The target was cytochrome c from Idiomarina.

Target sequence: MNIQSTLKIAVVAASAFAFFFAQPAEAADGKNAYKKYCQACHQPAGKGLAGVFPPLADNPNIKDKPDYIAQTIVKGKSGAVTVNGTTYNGSMPPMAYLKDTDIAAIVNYVNTELANGSSTIQADAVAGSR

Starting minibinder sequence: DLEEEFAEIYERLQRRGATSEPSRRFRNLYELMREMLREGDDDEANYAAYQAARSQARQLRREVERELAR

A model of the two together, with the target as the first chain:
């Protein structure tokens, strides 16, 4: 057992608690939904996995295309896609099981926080992407 | 059983110091799959991510094995 690991956990917990109360509700919801449903493949901060999963960060293919992002989440995507000169040829599984509110939150987080866009959508716009 | 085969390929890539694009992609996929198993999280999103990584590793396996056979 590692004493430094125990001490690090205690300090991080206190800091994280303060940050949670300071977060805007919409951004926190989208960030949390991204962590739960997207981050395992697209990685922290949407950086992707080289040659395997495309980055969402600084991705001009999705920037300010919230309907496209929503449709991709709902329906999945397959085939070759090129992001910033790198080609990815895999398959993103459909996630139609996610609620419209979670999809909208993810779309807005991905576009505004990762892809440097400014467009947002409401949950009712997600139905059109189904 | 397929995971054991992936581990064996990964070890061979590391010993050879392989740096080709298929080898780098396979290494990244294998390392990601190991991290997913280490976290021990069984929710639906983690399962889907693991299966996606596994599927891509399977697609790359023949190309990587041909490189290792050289």
């Amino acid at each position: 057992m590692n004493i430094q690991s125990t001490l690090k956990i205690a300090v991080v917990a206190a800091s994280a608690f303060a940050f949670f109360f300071a977060q805007p509700a919409e951004a926190a919801d989208g960030k949390n939904a991204y962590k739960k449903y997207c981050q395992a493949c697209h990685q922290p901060a949407g950086k992707g996995l080289a040659g395997v999963f495309p980055p969402l960060a600084d991705n001009p293919n999705i920037k300010d295309k919230p309907d496209y992002i929503a449709q991709t989440i709902v329906k999945g995507k397959s085939g070759a896609v090129t992001v910033n000169g790198t080609t990815y040829n895999g398959s993103m599984p459909p996630m139609a099981y996610l609620k419209d509110t979670d999809i909208a939150a993810i779309v807005n987080y991905v576009n505004t926080e990762l892809a440097n866009g400014s467009s947002t959508i409401q949950a009712d716009a997600v139905a059109g992407s189904r | 059983d397929l995971e054991e085969e992936f581990a064996e390929i990964y070890e061979r890539l590391q010993r050879r110091g392989a740096t080709s694009e298929p080898s780098r992609r396979f290494r990244n996929l294998y390392e990601l799959m190991r991290e997913m198993l280490r976290e021990g999280d069984d929710d639906e999103a983690n399962y889907a991510a693991y299966q996606a990584a596994r599927s891509q590793a399977r697609q790359l396996r023949r190309e990587v094995e041909r490189e290792l056979a050289r």

All the structures and binding effects described here were predicted by computation, and none was measured.

The first variant, E44M/A52W, put two large hydrophobic side chains on helix 3 of the starting binder, which had no reliable placement on the target and thus no assignable contacts. The pair was predicted to be damaging. The variant could not be placed reliably either, so contacts offered no explanation.

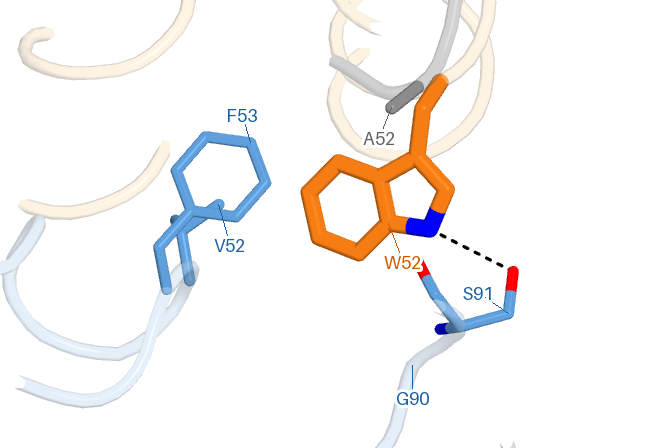
A52W is shown near target V52, F53, G90 and S91, with the old side chain gray, the new one orange and target residues blue. In every panel, a dashed line is a polar contact in that particular model; the text follows the consensus of the predictions, so the two can differ.

N46S shortened a polar side chain on helix 3, again without known contacts. The modelled interaction got stronger, and this variant became the parent, the design on which further replacements were made. The binder now adopted a defined position, although S46 made no consistent contact with the target. Its effect may have been indirect.

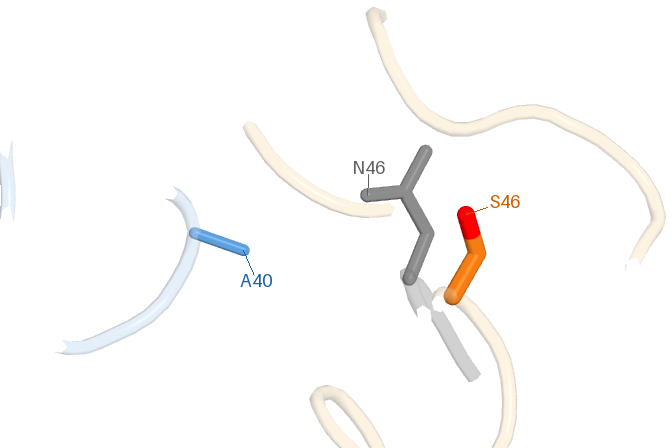
Binder replacement N46S is shown with target A40.

On helix 2, N28R replaced an asparagine that rested against target L49. It was predicted to be tolerated, without a gain, and the parent was kept. The longer arginine contacted target L49 and A50 and hydrogen-bonded to the A50 backbone, while binder Q56 gained packing against target F53. These extra contacts brought no evident benefit.

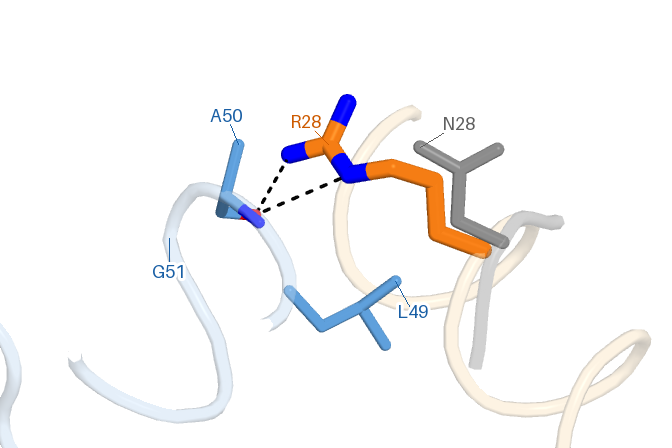
N28R is shown with target L49, A50 and G51.

E44L removed the charge from a helix 3 residue lying against target Y97. The modelled interaction was essentially unchanged, and leucine was not adopted. It made no persistent target contact, which suggested that the glutamate's contact with the tyrosine contributed little.

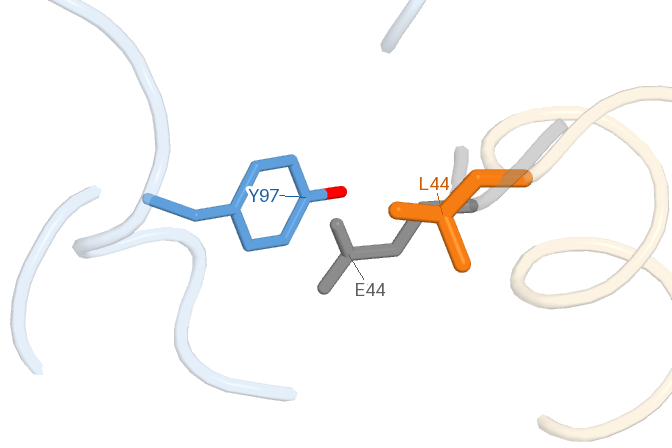
E44L is shown beside target Y97.

Next along helix 3, A45V enlarged an alanine that sat against target Y37. The result was a predicted loss. The binder no longer had a dependable placement, perhaps because the branched valine needed more room than the tyrosine allowed. Valine also suits a helix less well than alanine does.

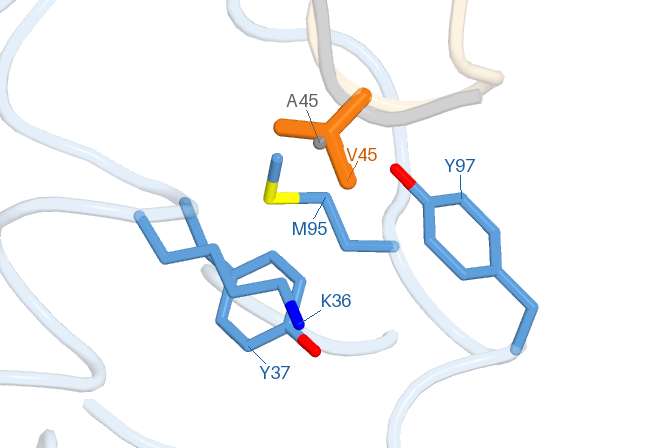
A45V is shown among target K36, Y37, M95 and Y97.

Q59H changed a helix 3 glutamine that only grazed target N89. This replacement was predicted to be neutral and was not retained. Histidine brushed the same residue just as lightly, so one marginal contact had apparently been exchanged for another.

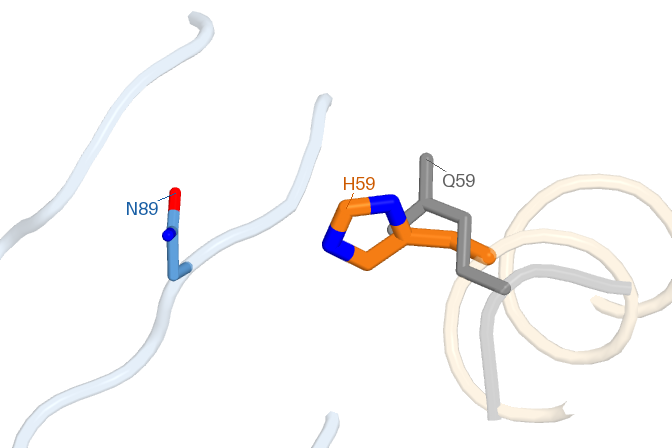
Q59H is shown beside target N89.

E44W placed a large aromatic ring where the binder's glutamate met target Y97. Tryptophan was predicted to be tolerated, leaving the parent in place. It too lay against Y97, but pairing the two aromatic residues seemed to offer nothing beyond what glutamate provided.

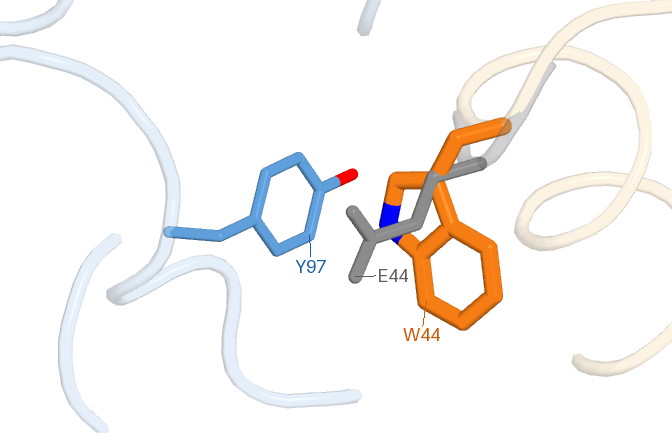
E44W is shown with target Y97.

In helix 2, L29Y replaced a leucine nestled against target V52 and F53. The modelled interaction got much weaker. No trustworthy binding arrangement remained. A likely reading was that this hydrophobic target loop accommodated leucine but could not accept a longer, rigid ring with a polar tip.

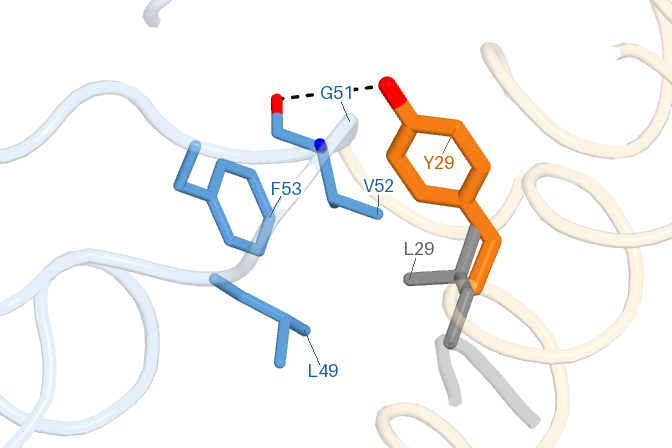
L29Y is shown with target L49, G51, V52 and F53.

L32A/E44D shortened two binder side chains: L32 on helix 2, which contacted target L49 and F53, and E44, which contacted target Y97. Together they produced no appreciable predicted change and were not carried forward. A32 only skimmed target Q43 and L49, and D44 kept a faint contact with Y97. Neither position appeared to require its full side chain, although the two were changed together.

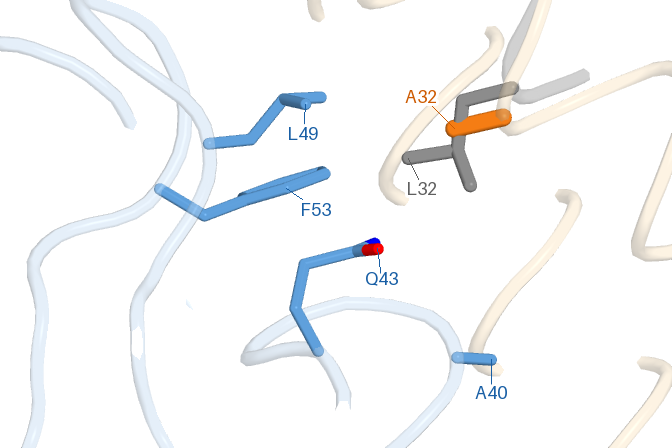
L32A is shown with target A40, Q43, L49 and F53.

L29Q/E44D combined the same aspartate, at the position facing target Y97, with a polar replacement for the leucine on target V52 and F53. This variant was predicted to be damaging. The binder moved to a different arrangement, in which Q29 hydrogen-bonded to target Q43 and the A40 backbone, and D44 had no lasting contact. Since E44D had been tolerated alongside L32A, L29Q was the likelier cause, its hydrogen bonds apparently a poor substitute for hydrophobic packing.

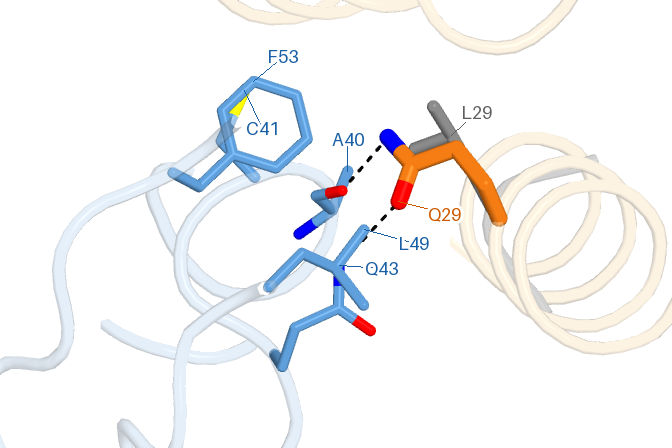
L29Q is shown with target A40, C41, Q43, L49 and F53, with the old binder superimposed on the new pose.

L29Y/E44F made both positions aromatic, replacing the leucine against target V52 and F53 and the glutamate against target Y97. A large predicted loss followed, and the binder could not be positioned with any certainty. L29Y alone had behaved the same way, so it probably sufficed to explain the result, and phenylalanine provided no rescue.

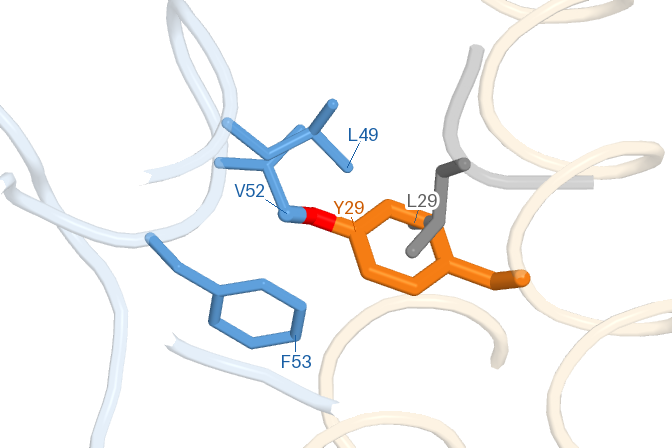
L29Y is shown with target L49, V52 and F53.

E21A/Q59R changed a helix 2 glutamate with no regular target contact and the helix 3 glutamine that lightly touched target N89. The pair was predicted to be advantageous and joined N46S in the new parent. R59 hydrogen-bonded to the backbone of target N89, A21 remained without a stable contact, and binder L32 lost its packing on target L49. Arginine's reach and hydrogen-bond donors plausibly achieved what glutamine and histidine had not, but its contribution could not be separated from that of E21A.

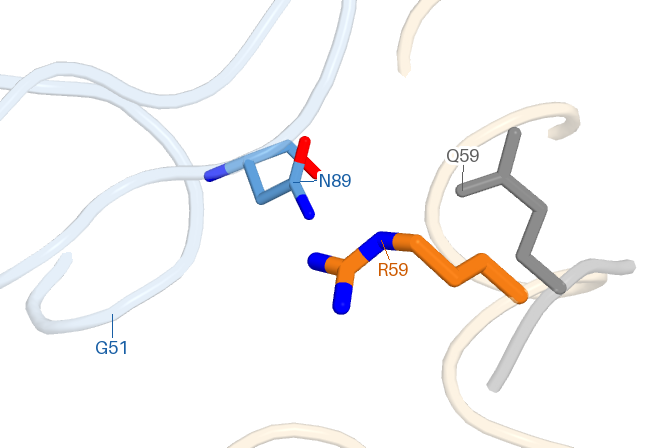
Q59R is shown with target G51 and N89.

E44G/Q56S trimmed two helix 3 residues. E44 lay against target Y97, while Q56 contacted target V52 and F53 and hydrogen-bonded to the V52 backbone. The modelled interaction became far weaker. G44 had no consistent contact and S56 scarcely reached F53, although binder N28 and L32 gained packing against target L49. Serine was probably too short to keep the backbone bond, and glycine may have destabilized the helix, so either could have contributed.

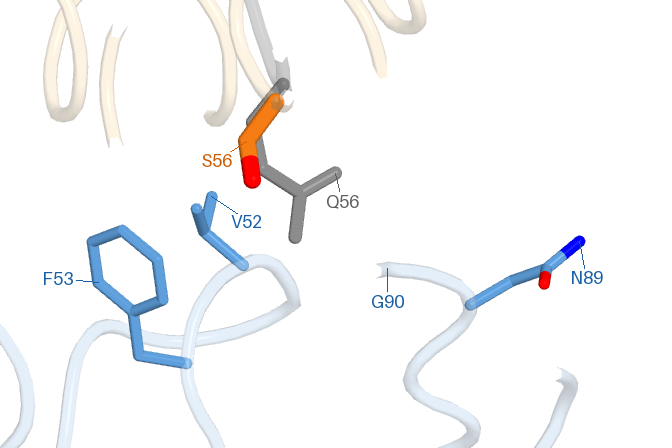
Q56S is shown with target V52, F53, N89 and G90.

R25K/A45T altered a helix 2 arginine lying over target G51 and the alanine against target Y37. The combination was predicted to be severely damaging, and the binder lost its defined placement. Threonine branches close to the backbone, as valine does, so crowding at position 45 would fit both results. A contribution from the lysine could not be excluded.

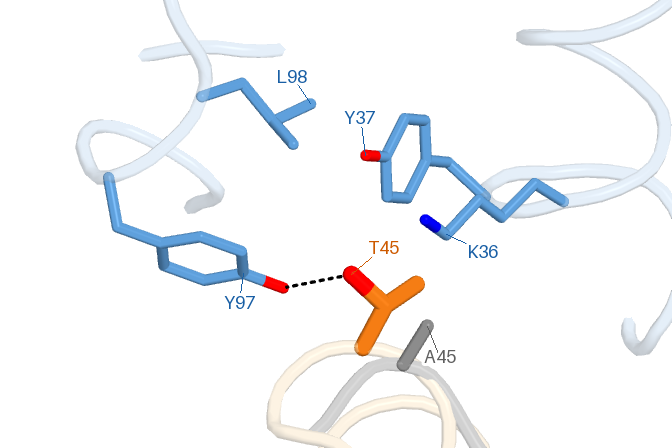
A45T is shown among target K36, Y37, Y97 and L98.

R25N/Y50M replaced that same arginine on target G51, together with a helix 3 tyrosine that had no sustained target contact. This gave a predicted gain, and both replacements entered the parent. N25 made only glancing contacts with target A50, G51 and V52, and M50 made none that persisted. Elsewhere, new hydrogen bonds joined binder Q56 to the target N89 backbone and binder R59 to the target G51 backbone. The smaller residue at 25 may have let R59 approach the loop, though neither replacement was tested alone.

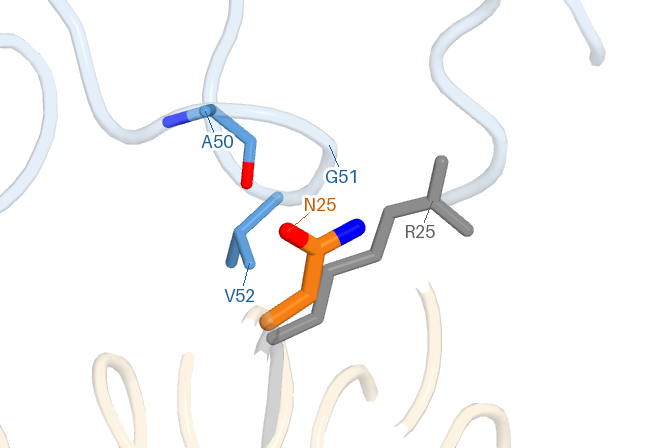
R25N is shown with target A50, G51 and V52.

N28R was then made in this parent, where the asparagine only brushed target L49. The modelled interaction got weaker, and the replacement was dropped. Arginine again contacted target L49 and A50 and bonded to the A50 backbone, while binder N25 settled against target G51 and V52 and bonded to the G51 backbone. However, binder L29 lost its packing on target L49, and the recently gained bonds of Q56 and R59 disappeared. A replacement that had been neutral earlier seemed now to compete with more useful interactions.

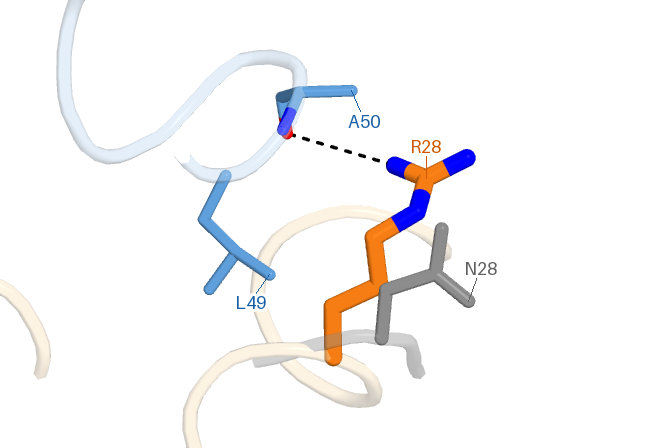
N28R is shown with target L49 and A50.

D41R/Q56A reversed the charge of a binder loop residue with no stable target contact and truncated the glutamine that rested on target V52 and bonded to the V52 and N89 backbones. The outcome was a predicted loss. R41 formed a hydrogen bond to the target K36 backbone, but A56 merely grazed V52, and binder R59 lost its bond to target G51. As with serine, the missing glutamine amide was a plausible cause, though the accompanying replacement left this unproven.

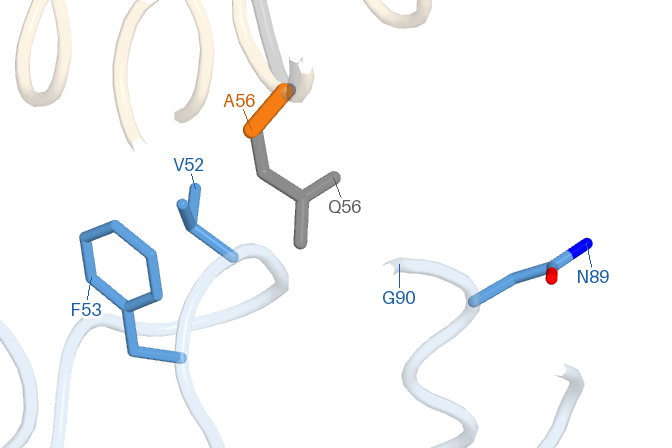
Q56A is shown with target V52, F53, N89 and G90.

The best design overall was E21A/R25N/N46S/Y50M/Q59R, which had a confidently modelled interface and a large predicted gain over the starting binder.

Final sequence: DLEEEFAEIYERLQRRGATSAPSRNFRNLYELMREMLREGDDDEASYAAMQAARSQARRLRREVERELAR

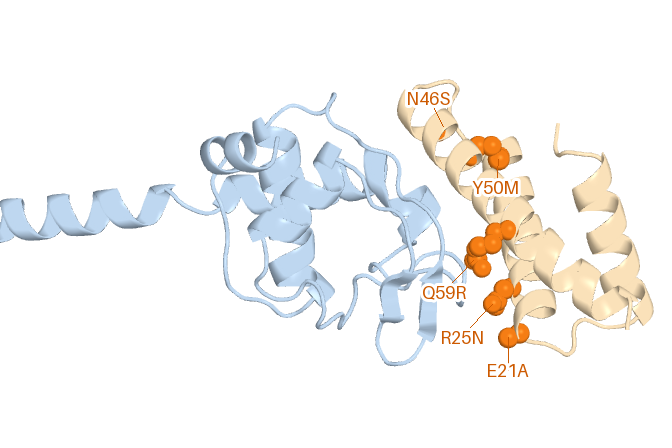
The whole final complex is shown with the target pale blue, the binder pale orange and side chains that differ from the start as orange spheres.

For this target, the predictions favored hydrophobic packing beside hydrogen bonds to the target backbone. Binder position 29 was best served by leucine, against target L49, V52 and F53. Long hydrogen-bond donors appeared to suit positions 56 and 59, with glutamine reaching the target backbone at V52 and N89, and arginine at G51 and N89. Position 45 favored a small alanine against target Y37. The interface was completed by binder L32 on target Q43 and F53, M36 on target A40, A48 on target P93, and E44 on target Y97. Of these, 32 and 44 seemed permissive, while 36 and 48 were never varied.

The predictions also favored serine at 46 and, within paired replacements, alanine at 21, asparagine at 25 and methionine at 50, all with little or no direct contact. They argued against tyrosine or glutamine at 29, branched residues at 45, short residues at 56, and arginine at 28 once the backbone bonds of Q56 and R59 were all in place.